Engineer: The target is an acylphosphatase from Synergistota: MTLIRKRFLVMGTVQGVGFRHFAARMAMKFGVTGWVRNLPDGAVEVHAQGEREAMDKMEQWLRKGPSSATVTRLVVLETPLKDGESSFAIRHH

The starting binder is a nanobody: QVQLQESGGGLVQAGGSLRLSCAVSGITVSSAFLYWYRQAPGKQRELVAIILSRGSIFYADSAKGRFTISRDNTKNTVYLQMDNLKPEDTAVYYCNAFKGIKDYWGQGTQVTVSS

Where does it sit?

Analyst: On the target's strands, around Arg7, Leu9, Met11, Thr72, Arg73, Val75 and Leu77, and on a loop carrying Pro40 and Asp41. Numbering is sequential along each chain, with no antibody scheme. All structures and binding effects here are predicted, not measured in a laboratory. Each round mutates the template, the best binder so far.

Engineer: The first mutation is glycine 55 to aspartate, in CDR2, where the glycine grazes the target's Asp41. Is it an improvement?

Analyst: No, it is predicted to be a step backward, with no reliable pose. A negative charge beside Asp41 may be repelled, or the loop may need glycine's flexibility.

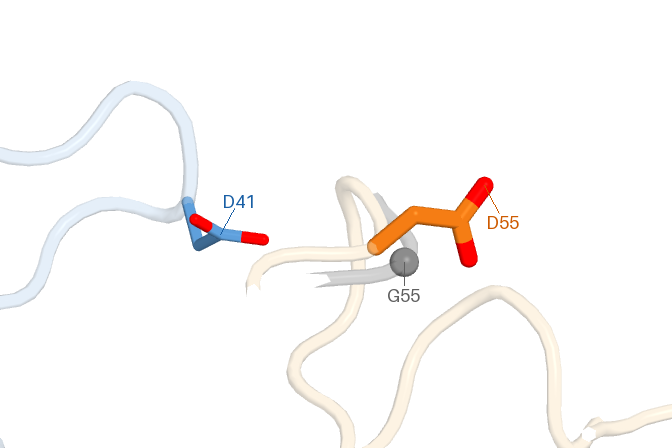
Glycine 55 to aspartate near the target's Asp41, with the old residue in gray, the new in orange and the target's in blue. Each close-up shows one of several predicted models, with close polar atoms joined by dashes; the text counts only contacts that most of the models share.

Engineer: Phe58 in CDR2 rests against the target's Arg7, Leu9 and Leu77. Does phenylalanine 58 to serine enhance binding?

Analyst: No, predicted binding is diminished, and the binder's placement becomes uncertain. A small polar side chain probably cannot cover those leucines.

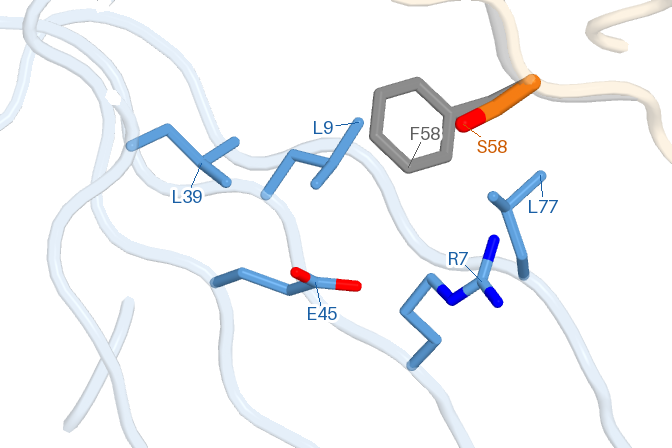
Phenylalanine 58 to serine, overlaid on the template's pose, with the target's Arg7, Leu9, Leu39, Glu45 and Leu77.

Engineer: Its neighbor Tyr59 only brushes the target's Leu77. Is tyrosine 59 to methionine better, worse or a tie?

Analyst: Worse in the prediction, with no dependable pose. So faint a contact doesn't explain that, though the tyrosine may support the nanobody's own structure.

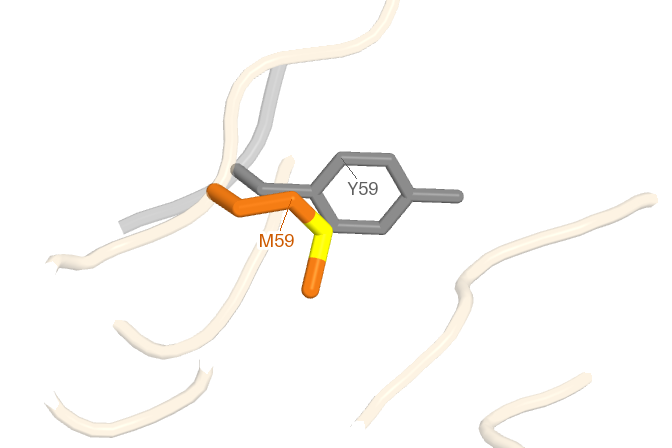
Tyrosine 59 to methionine, with no target residue close enough to draw.

Engineer: Asn96 in CDR3 hydrogen-bonds to the target's Arg73. Does asparagine 96 to leucine make a weaker binder?

Analyst: Yes, a weaker one is predicted, and its position is unresolved. Leucine is similar in size but cannot accept a hydrogen bond from arginine, which is the likely cost.

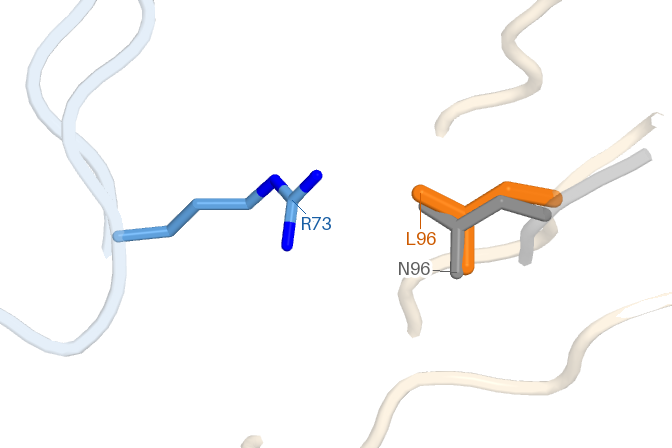
Asparagine 96 to leucine beside the target's Arg73.

Engineer: Phe98 in CDR3 lies against the target's Thr72 and Arg73. Would phenylalanine 98 to leucine bind any differently?

Analyst: Yes, much more strongly in the prediction, so it becomes the template. Leu98 contacts the target's Met11 and Arg73. The binder's Phe58 picks up the target's Leu39, while its Tyr35 loses a hydrogen bond to Arg73. Removing the bulky ring may let the whole face settle more comfortably.

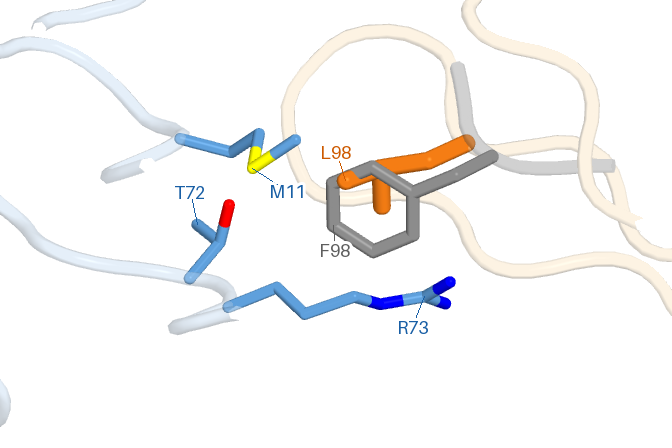
Phenylalanine 98 to leucine with the target's Met11, Thr72 and Arg73.

Engineer: Ser53 in CDR2 has only a glancing contact with the target's Asp41. Does serine 53 to threonine damage the interface?

Analyst: No, binding is predicted to benefit, and Thr53 joins Leu98 in the template. It now hydrogen-bonds with Asp41, with the backbones of both residues taking part, and the binder's Arg54 gains contact with the target's Pro40. Threonine's branched side chain plausibly steadies CDR2 in a shape that fits this target loop.

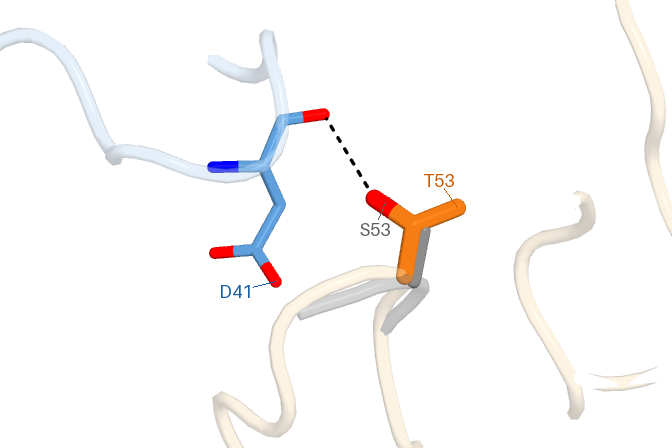
Serine 53 to threonine beside the target's Asp41.

Engineer: The binder's Phe58 now covers the target's Arg7, Leu9 and Leu39. Does phenylalanine 58 to histidine improve on the template?

Analyst: No, it is a large predicted step backward. His58 hydrogen-bonds to Arg7 and keeps Leu9, but loses Leu39. Elsewhere, the binder's Ile101 gains the target's Thr72, but its Phe33 leaves the target's Ala43 and its Thr53 loses the bond to Asp41's backbone. A smaller, more polar ring seems a poor substitute for hydrophobic coverage, even with a new hydrogen bond.

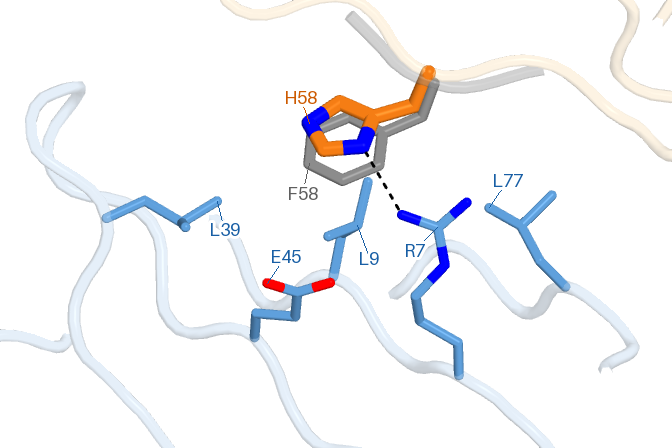
Phenylalanine 58 to histidine among the target's Arg7, Leu9, Leu39, Glu45 and Leu77.

Engineer: Gly100 in CDR3 just reaches the target's Thr72. Is binding enhanced by glycine 100 to phenylalanine?

Analyst: No, predicted binding is essentially unaltered, so the template keeps glycine. Phe100 leans on Thr72 and bonds to it through the binder's backbone. There is apparently room for a ring, but extra contacts need not bring a gain.

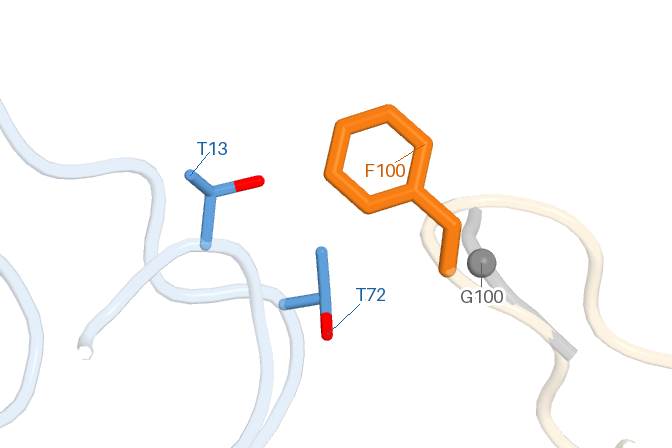
Glycine 100 to phenylalanine near the target's Thr13 and Thr72.

Engineer: Arg54 in CDR2 lies along the target's Pro40 and Asp41, and its backbone hydrogen-bonds to Asp41. How would you tag arginine 54 to valine: better, worse or tie?

Analyst: Worse, as modelled. Val54 keeps both interactions with Asp41 but no longer reaches Pro40. Arginine's length probably helps, and so may its positive charge near the aspartate.

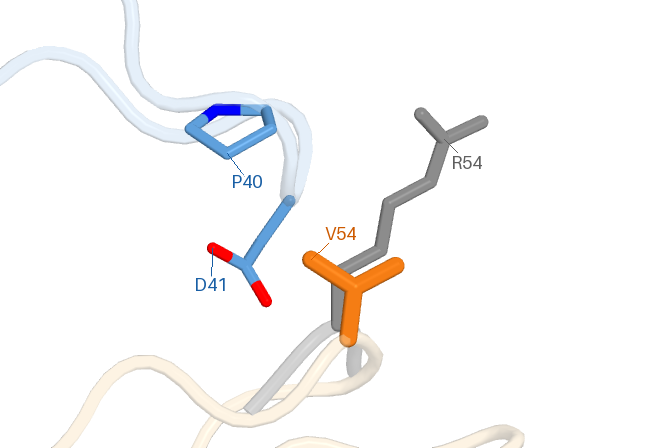
Arginine 54 to valine with the target's Pro40 and Asp41.

Engineer: Leu52, also in CDR2, sits against the target's Asp41. Does leucine 52 to lysine weaken binding?

Analyst: Yes, it is predicted to be far weaker, with no trustworthy pose. Lysine might seem a natural partner for aspartate, but the target's Leu9, Met11 and Leu39 are also nearby. Burying a charge among them is probably costly.

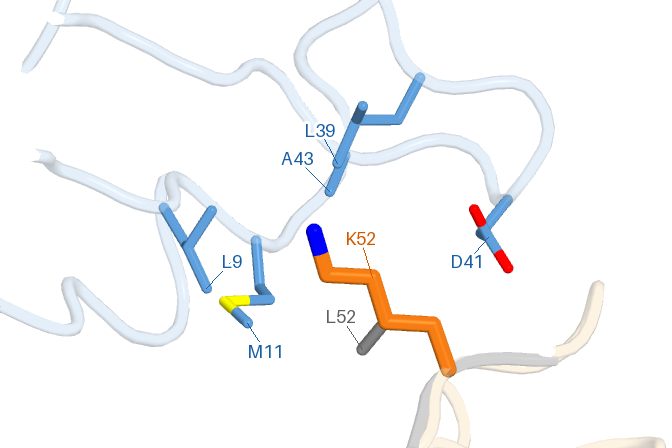
Leucine 52 to lysine, overlaid on the template's pose, with the target's Leu9, Met11, Leu39, Asp41 and Ala43.

Engineer: Ser56 in CDR2 hydrogen-bonds to the target's Asp41. Would serine 56 to valine change binding?

Analyst: Yes, the variant is expected to bind much more weakly. Val56 touches Asp41 but has no hydroxyl to offer it. The binder's Thr53 also loses its bond to Asp41's backbone, and its Gly55 loses a backbone bond to that residue. The serine seems to hold a whole network together.

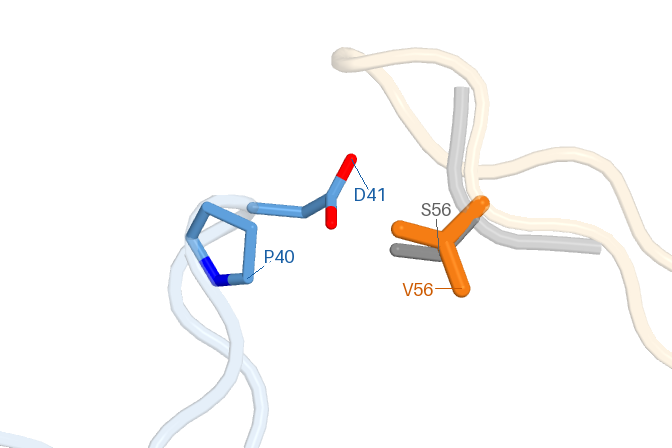
Serine 56 to valine with the target's Pro40 and Asp41.

Engineer: Take the binder's Phe58 again, on the target's Arg7, Leu9 and Leu39. Does phenylalanine 58 to glutamine harm the interface?

Analyst: Yes, predicted binding suffers badly, and no clear pose emerges. Serine, histidine and glutamine are all more polar than phenylalanine, which suggests this patch needs a large hydrophobic partner.

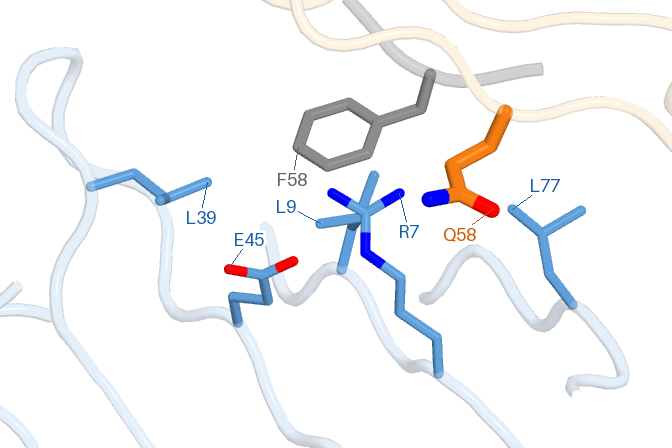
Phenylalanine 58 to glutamine with the target's Arg7, Leu9, Leu39, Glu45 and Leu77.

Engineer: The binder's Asn96 still bonds to the target's Arg73. Is asparagine 96 to glycine an improvement?

Analyst: No, the prediction is a long step backward. Gly96 makes no lasting contact, and the interface shifts. The binder's Ile50 and Phe58 gain the target's Met11 and Leu77, respectively, but its Tyr35 leaves Met11, and its Thr53 and Gly55 each lose a bond to Asp41. The binder's Asp61 also approaches the target's like-charged Glu78. As with leucine, losing the amide that holds Arg73 is the probable cause.

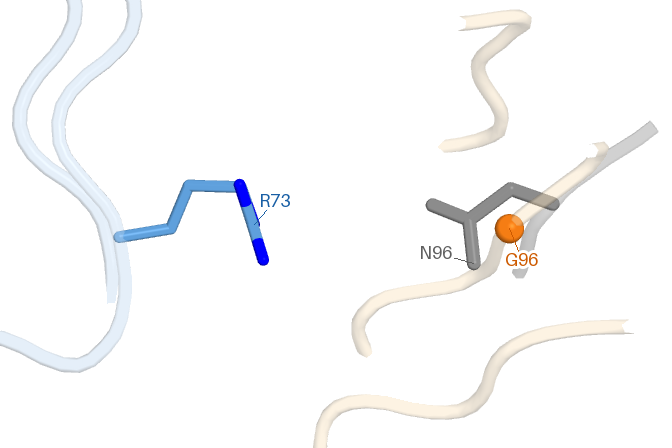
Asparagine 96 to glycine beside the target's Arg73.

Engineer: Phe33 in CDR1 spans the target's Met11, Asp41 and Ala43. Does phenylalanine 33 to isoleucine enhance binding?

Analyst: No, computed binding is greatly diminished, and the binder cannot be placed with confidence. Isoleucine is hydrophobic too, so the ring's reach and flat shape probably matter.

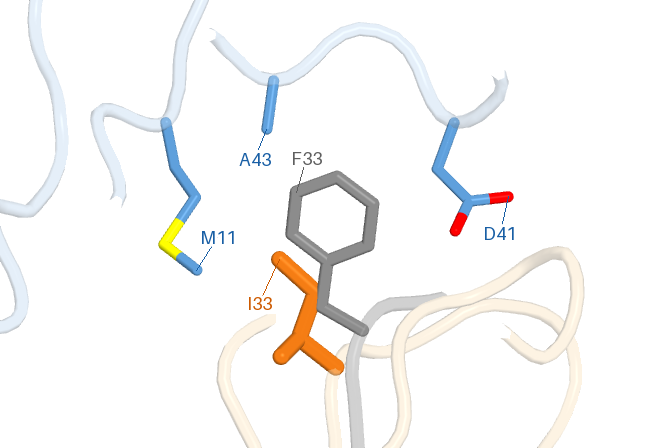
Phenylalanine 33 to isoleucine with the target's Met11, Asp41 and Ala43.

Engineer: Leu98 in the current template rests on the target's Arg73. Is leucine 98 to glutamine better, worse or a tie?

Analyst: Far better in the prediction, and it becomes the template. Gln98 stays against Arg73 and adds a hydrogen bond to the target's Thr72. A slim side chain with a polar tip seems to suit these polar neighbors better than leucine or phenylalanine.

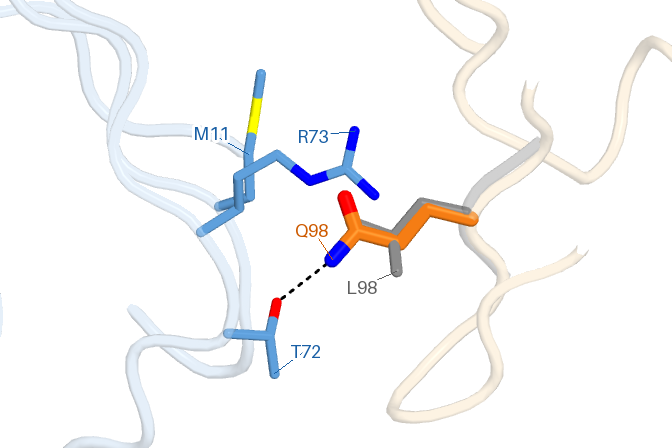
Leucine 98 to glutamine with the target's Met11, Thr72 and Arg73.

Engineer: The binder's Phe33 now touches the target's Met11 and Asp41. Does phenylalanine 33 to valine make a weaker binder?

Analyst: Yes, it is predicted to be weaker. Val33 hardly reaches Met11. The binder's Leu52 gains contact there, but its Tyr35 loses Met11 and its Arg54 loses the target's Pro40. Like isoleucine, valine probably cannot fill the ring's space.

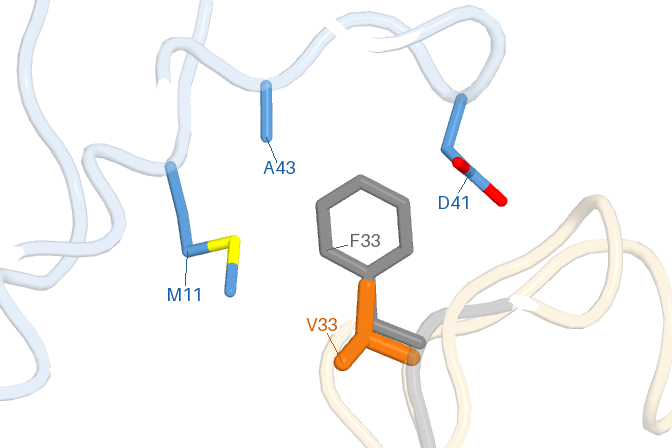
Phenylalanine 33 to valine with the target's Met11, Asp41 and Ala43.

Engineer: Which design comes out best overall?

Analyst: The one carrying serine 53 to threonine and phenylalanine 98 to glutamine, the latter by way of leucine. It is predicted to bind far better than the start, with a confidently modelled interface.

Its sequence is: QVQLQESGGGLVQAGGSLRLSCAVSGITVSSAFLYWYRQAPGKQRELVAIILTRGSIFYADSAKGRFTISRDNTKNTVYLQMDNLKPEDTAVYYCNAQKGIKDYWGQGTQVTVSS

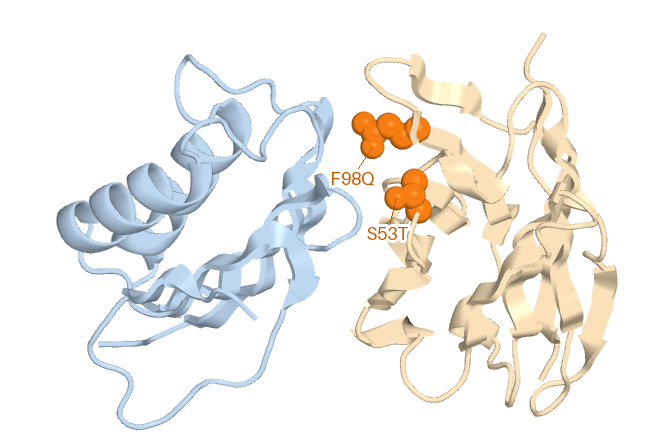
The final complex, with the target in pale blue, the binder in pale orange and the side chains that differ from the start as orange spheres.

Engineer: So what does this target want from a binder?

Analyst: The predictions favor two polar anchors with hydrophobic packing between them. The target's Asp41 takes hydrogen bonds from the binder's Thr53, Ser56 and the backbone of Arg54 and Gly55, while Arg54 also covers the target's Pro40. The target's Arg73 takes hydrogen bonds from the binder's Asn96 and Tyr37 and a salt bridge from its Asp103, with the binder's Gln98 bonding to Thr72 next door. The roles of Tyr37 and Asp103 rest on modelled contacts alone.

For packing, the predictions favor phenylalanine at binder position 33, over the target's Met11, and at 58, over its Leu9 and Leu39, with leucine at 52. They argue against shrinking those rings, adding charge at 52 or an acid at 55, removing the hydrogen-bonding groups at 56 and 96, shortening Arg54, swapping Tyr59 for methionine, or keeping a bulky hydrophobic side chain at 98.